The target is a thiol-disulfide isomerase from Candidatus Kinetoplastibacterium: MILTPDKKIELLKNNDNSFLIACLCAEWCGICREYKSKFHELSEKMTEHYFYWIDVEENIDLINDEDITDFPTILIQNRRKIFFLGPVNTNINRLIKIIGNINLNDQNISTNIPNIWEKLEKN

The starting design is a 63-residue minibinder: SFEELDKYLEELRKYPRVYFAVKFVRKYGSPEEQREALRKKSHEEDYEELLREMREALREVKQ

In silico complex, binder last:
Amino acid sequence: MILTPDKKIELLKNNDNSFLIACLCAEWCGICREYKSKFHELSEKMTEHYFYWIDVEENIDLINDEDITDFPTILIQNRRKIFFLGPVNTNINRLIKIIGNINLNDQNISTNIPNIWEKLEKN
Amino acid sequence: SFEELDKYLEELRKYPRVYFAVKFVRKYGSPEEQREALRKKSHEEDYEELLREMREALREVKQ
């Protein structure tokens, strides 16, 4: 299921194997609309993960935007660390590979973007 | 101009559409490259409106 930050989610599982997978986009970005449907379809296949669609124009305070300069941008994290942050093209197979290659022992990605898992829990 | 918009980038945070568009074009070197990159990245219906919003936002922050 694809989620948005304005939806309150009672249960973000505290499970290290369940990832928050966020797509950061701006409404003016044309390719984001095509990507959104592919992102949604993937979310229905990978039900163990939480897929979030984040409109940065409406959520400028949710993210520290210093590292966000292109769209779509994918952020993948669990409660403890960020496993991926970067722009992607519209080929959803790239995202599938990124998700499949995540190792829980990988080093945390250093970024100024706050851990949005914590922010979404507090909402 | 995009160069002038970039000078006021922090003030543009109150115009989020403009703010993120200016941040996107910063990585391109010439005004023509910046315009073309924005046109290609933007949804067709948003491009001309976004340019208009940029001009309006610039006027507001320069006051």
């Amino acid at each position: 299921m694809i989620l948005t930050p304005d939806k309150k989610i009672e249960l973000l599982k505290n499970n290290d194997n369940s990832f928050l997978i966020a797509c950061l986009c701006a409404e003016w970005c044309g390719i984001c609309r095509e990507y959104k449907s592919k992102f949604h379809e993937l979310s229905e296949k990978m039900t163990e993960h939480y897929f979030y669609w984040i409109d940065v124009e409406e959520n400028i305070d949710l993210i520290n935007d210093e590292d966000i300069t292109d769209f779509p941008t994918i952020l993948i994290q669990n409660r403890r660390k960020i496993f991926f942050l970067g722009p992607v093209n519209t080929n959803i197979n790239r995202l599938i590979k990124i998700i499949g290659n995540i190792n829980l022992n990988d080093q945390n990605i250093s970024t100024n973007i706050p851990n949005i898992w914590e922010k979404l829990e507090k909402n | 101009s995009f160069e002038e918009l970039d000078k006021y980038l922090e003030e543009l945070r109150k115009y989020p559409r403009v703010y993120f568009a200016v941040k996107f074009v910063r990585k391109y070197g010439s005004p023509e490259e910046q315009r073309e990159a924005l046109r290609k990245k933007s949804h067709e219906e948003d491009y001309e409106e976004l340019l208009r919003e940029m001009r309006e936002a610039l006027r507001e922050v320069k006051q």

On the target, the site combines a loop tryptophan, W28, with a hydrophobic patch (V56, I60, F71) and several acidic residues. Binder residues A21, F24, L38, K41, D46 and L50 gather around W28, while F20 covers the patch. Salt bridges join binder R13, R17 and D46 to target D65, E57 and R33 respectively, and binder K27 and K41 to target D70.

All structures and binding effects described here are computed, not measured. Each mutant carries replacements in the binder and is compared with its parent, the best design up to that point.

## K23Q, L38P, D46L, L50Y

Together, K23Q, L38P, D46L and L50Y give a large predicted loss. In the parent, K23 hydrogen-bonds to the target backbone at D65 and I68, and the other three lie against target W28. The mutant cannot be placed reliably; proline may distort helix 3, but its effect is not isolated.

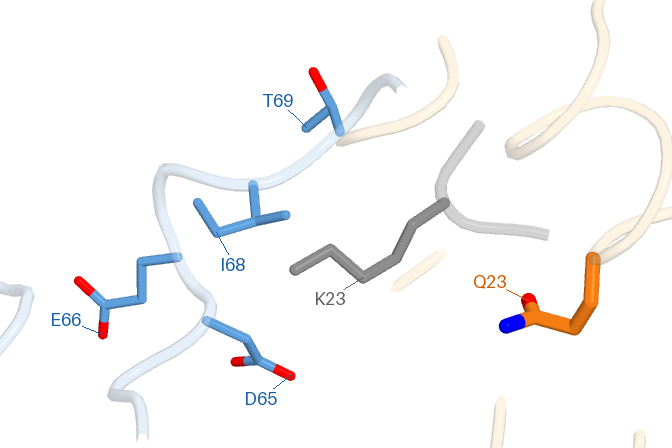
K23Q overlaid on the parent's pose, with the old side chain gray, the new one orange and target D65, E66, I68 and T69 blue. The close-ups each come from a single predicted structure, whose polar contacts are dashed; the discussion ignores those that don't recur across predictions.

## R17F, F20H, A21Y, D46I

The set R17F, F20H, A21Y and D46I is expected to hurt badly. It removes the charges paired with target E57 and R33, makes the hydrophobic patch's partner more polar, and may crowd target W28. With no dependable model of the complex, these explanations remain tentative.

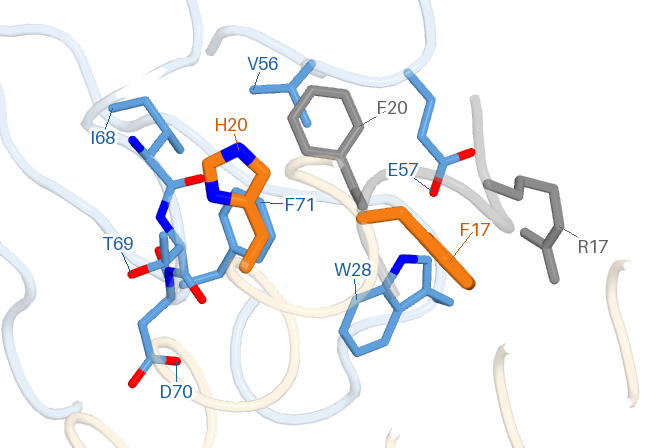
F20H and R17F overlaid on the parent's pose, near target W28, V56, E57 and F71.

## S42A

S42A brings a predicted gain and is carried forward. Serine and alanine alike only graze target W28 and G30 from helix 3, but binder R17 now rests against W28 and makes a backbone hydrogen bond to it. Alanine's preference for helices may help settle this arrangement.

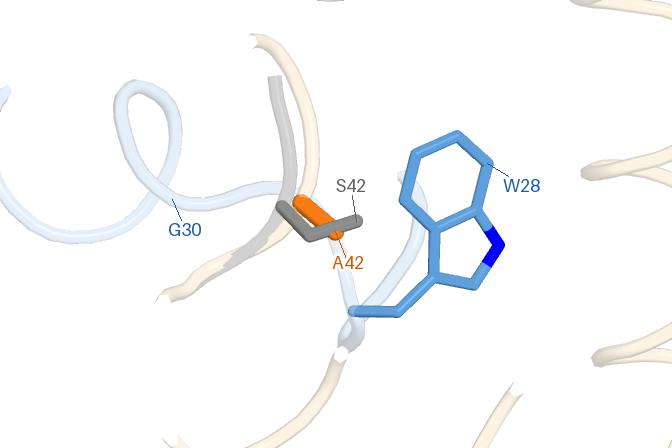
S42A beside target W28 and G30.

## Y15F

Y15F leaves predicted binding essentially unchanged and is not kept. Neither ring at this loop position makes lasting contact with the target, which probably explains why the hydroxyl matters little.

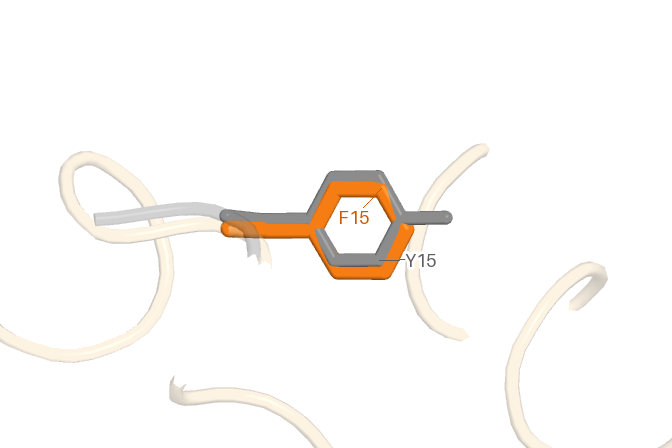
Y15F, with no target residue close enough to draw.

## R17H

A predicted loss follows R17H in helix 2. Histidine keeps the backbone hydrogen bond to target W28 and the contact with E57, but no longer packs against W28. Arginine's longer, flexible chain seems better able to span both.

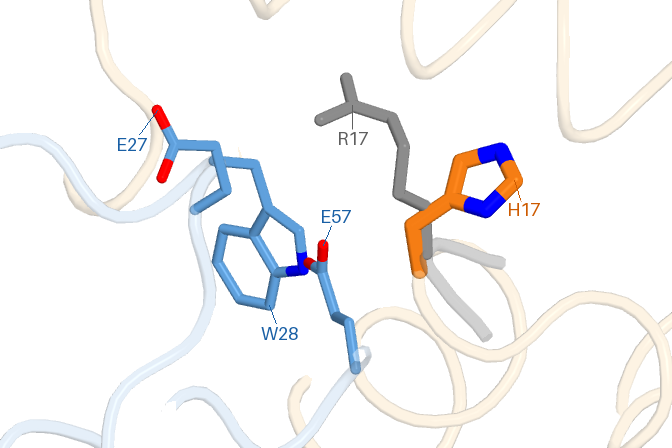
R17H beside target E27, W28 and E57.

## D46Q

D46Q is expected to be neutral, so the parent stays. Glutamine in helix 4 still lies against target W28 but gives up the salt bridge to R33, suggesting that this charge pair adds little.

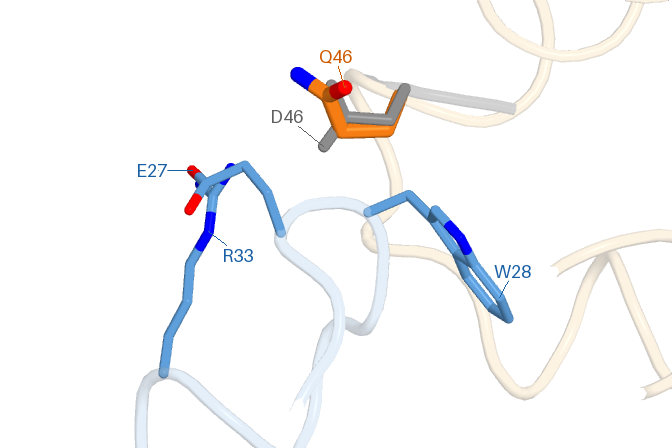
D46Q beside target E27, W28 and R33.

## R13L

R13L, in helix 1, is expected to hurt. Leucine preserves the contact with target I60 but loses arginine's salt bridge, made to D61 in this parent. New contacts from binder P16 to target I60 and from binder Y19 to target N64 apparently do not compensate.

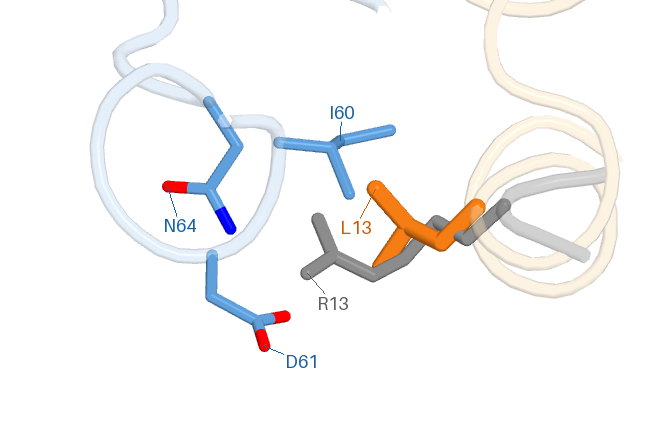
R13L beside target I60, D61 and N64.

## F20Y

F20Y produces a predicted loss. Both rings reach from helix 2 to target V56, I60 and F71, so the contacts alone do not explain it. Burying a hydroxyl among these nonpolar side chains is a plausible cost.

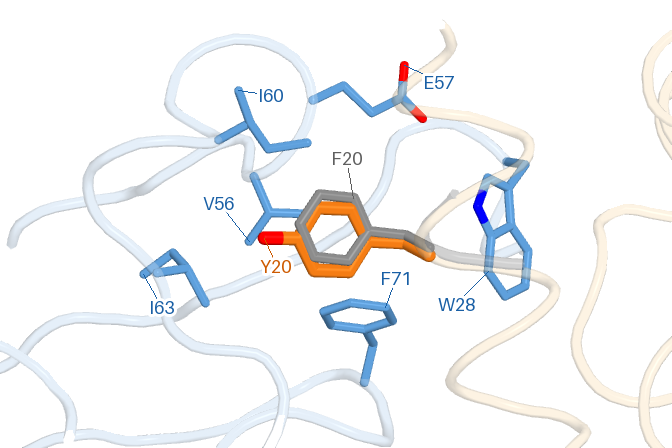
F20Y among target V56, I60 and F71.

## R13Y, P16Y, R17E, D46Y

Combining R13Y, P16Y, R17E and D46Y causes a steep predicted loss, and the binder's placement becomes uncertain. The parent's P16 and R17 both touch target E57, where a bulky ring could clash and glutamate could be repelled. The charges paired with target D61 and R33 also disappear.

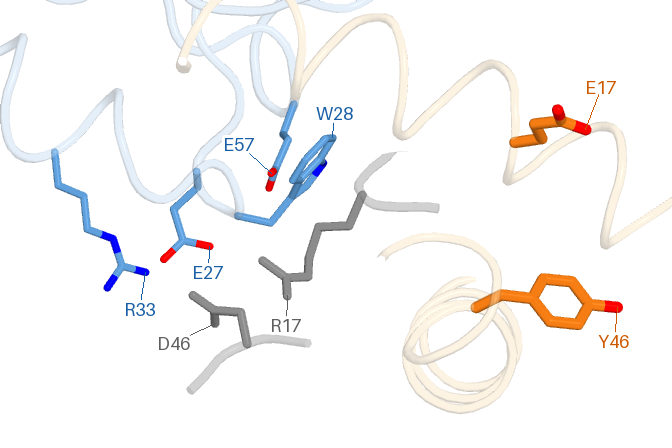
R17E and D46Y overlaid on the parent's pose, near target E27, W28, R33 and E57.

## R55E

With R55E, predicted binding stays about level, and the parent is retained. Neither side chain at this helix 4 position steadily engages the target, which may be why reversing the charge is tolerated.

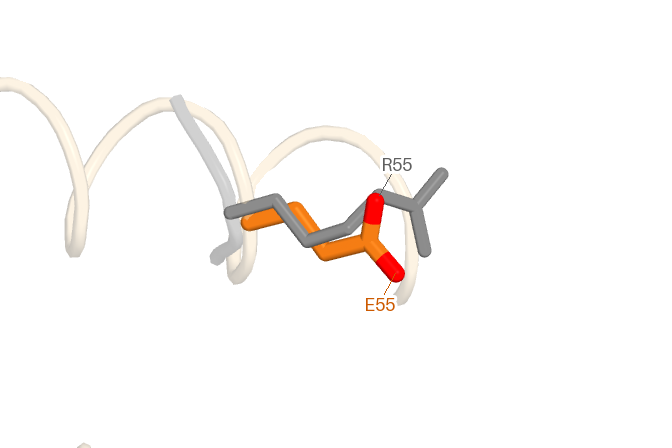
R55E, with no target residue near enough to show.

## F20Y, K23E, L38F

F20Y, K23E and L38F are expected to hurt severely, and no reliable complex emerges. Beyond the already unfavorable F20Y, glutamate replaces a lysine that skirts acidic target E66, and phenylalanine adds bulk where L38 meets target W28. Repulsion and crowding may both contribute.

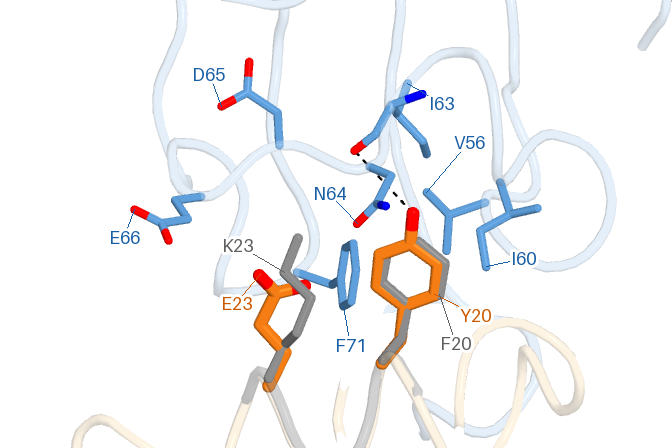
F20Y and K23E near target V56, I60, D65, E66 and F71.

## R17V, A42W, H43E

For R17V, A42W and H43E, the predicted loss is large. In the parent, R17 spans target W28 and E57, A42 sits near W28 and G30, and H43 hydrogen-bonds to W28 and R33. Valine may be too short and tryptophan too large, although the mutant's contacts cannot be assigned with confidence.

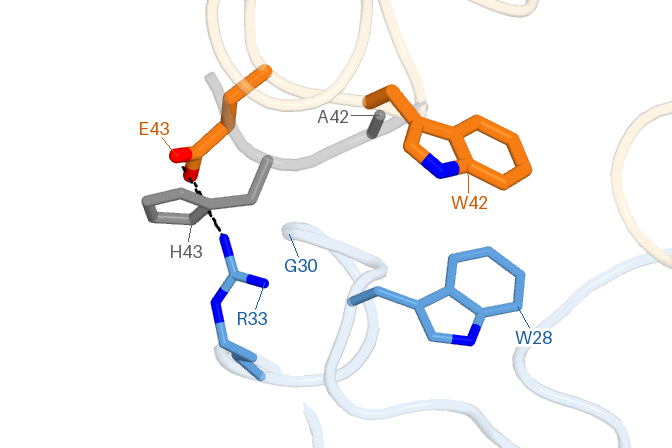
H43E and A42W near target W28, G30 and R33.

## R17M, Y19L, F20Y, A21V

The helix 2 replacements R17M, Y19L, F20Y and A21V give a large predicted loss. M17 keeps target E57 but releases W28, as binder D46 also does, while V21 still touches W28. L19 only brushes target I60, and Y20 trades I60 for a hydrogen bond to the backbone of target I63. Thinner coverage of both W28 and I60 is a likely cause.

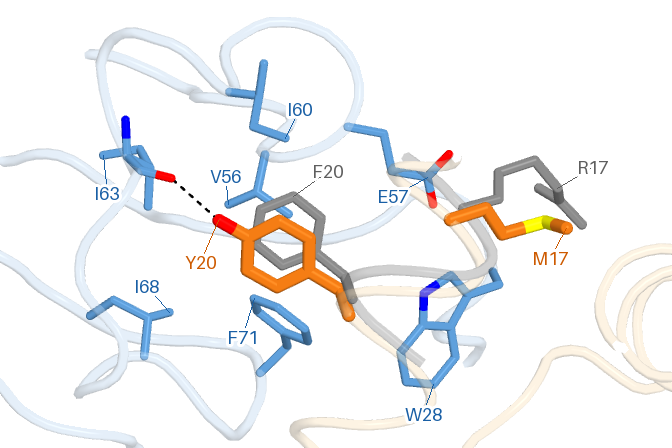
F20Y and R17M near target W28, E57, I60, I63 and F71.

## K27N, K40R, R55E

K27N, K40R and R55E are expected to help, and all three enter the parent. Position 27, in helix 2, exchanges a salt bridge with target D70 for a hydrogen bond to the backbone of T69, which suits asparagine's short amide. Positions 40 and 55 make no persistent target contact, and R55E alone is neutral. K27N is therefore a plausible source of the gain, though it is not isolated.

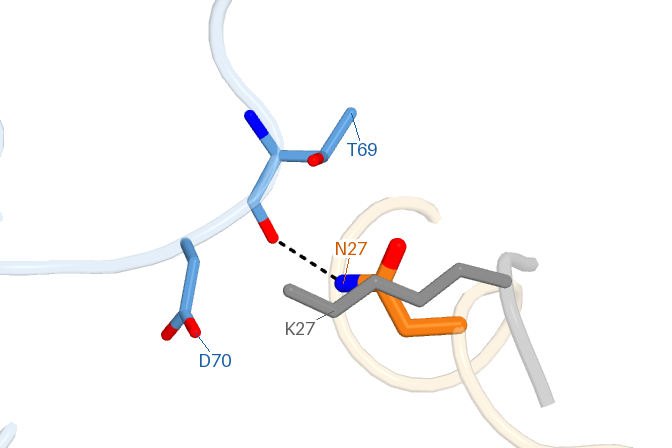
K27N beside target T69 and D70.

## L38I, K41G, L50R

A heavy predicted loss accompanies L38I, K41G and L50R, leaving the binding mode unresolved. All three parent residues touch target W28. K41 also lies along target C29 and I31, pairs with D70 and hydrogen-bonds to the F71 backbone. Removing that side chain is probably costly, but a charge at position 50 or branching at 38 could also contribute.

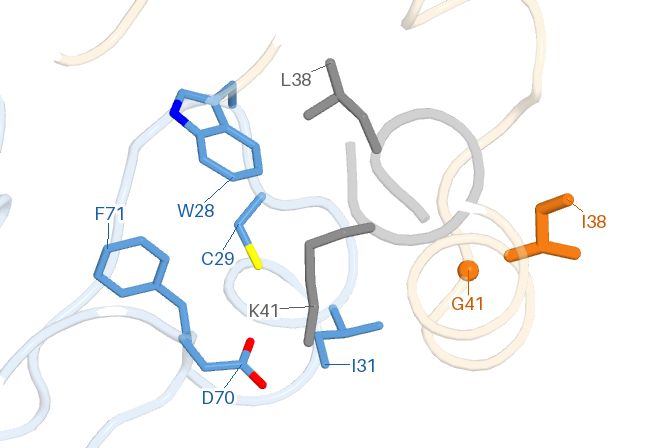
K41G and L38I overlaid on the parent's pose, near target W28, C29, I31, D70 and F71.

## V25A, H43G, D46Q, M54F

V25A, H43G, D46Q and M54F yield a predicted gain and are kept. G43 abandons histidine's contacts with target W28, G30 and R33, while Q46 keeps W28 but loses R33. Meanwhile, binder K41 and A42 gain backbone-to-backbone hydrogen bonds with target I31 and G30 respectively, and A42 closes onto W28. A flexible glycine in the loop may let helix 3 seat more closely. D46Q alone is neutral, and positions 25 and 54 lack steady target contacts, though they could act through the fold.

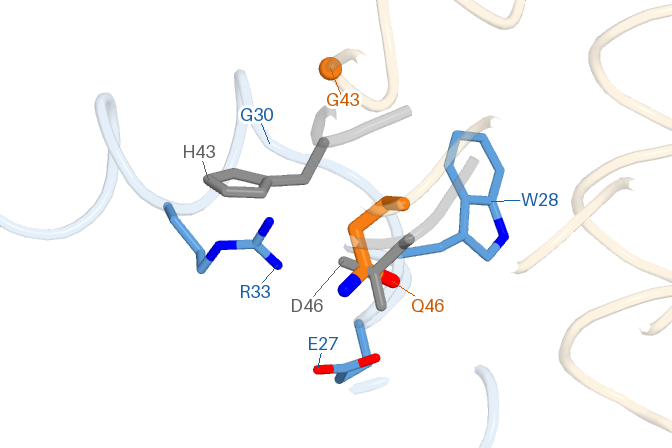
D46Q and H43G near target E27, W28, G30 and R33.

## What the target favors

The best design carries V25A, K27N, K40R, S42A, H43G, D46Q, M54F and R55E, for a large predicted gain over the start and a confidently modelled interface: SFEELDKYLEELRKYPRVYFAVKFARNYGSPEEQREALRRKAGEEQYEELLREFEEALREVKQ

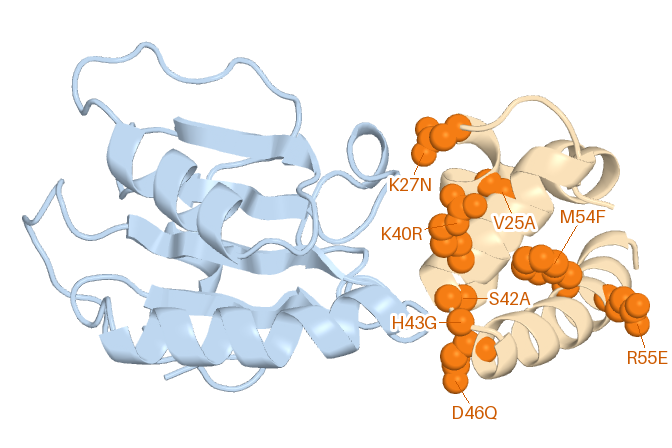
The final complex, with the target pale blue, the binder pale orange and side chains that differ from the start as orange spheres.

The predictions favor a binder that encloses target W28, using small residues at A21 and A42, hydrophobic ones at F24, L38 and L50, and the long chains of R17 and K41. On the neighboring hydrophobic patch they prefer phenylalanine at binder position 20, with Y19 beside it on target I60. Positive side chains at binder positions 13, 17, 23 and 41 complement the target's acids, whereas contacts with target R33 appear dispensable. Asparagine at 27 and glycine at 43 are favored only as parts of combinations.

The predictions argue against a hydroxyl on F20 and against exchanging R13 for leucine or R17 for histidine. Less certainly, since the evidence comes from combined replacements, they disfavor acidic residues facing the target's acids, added bulk around W28, proline in helix 3 and removal of the K41 side chain.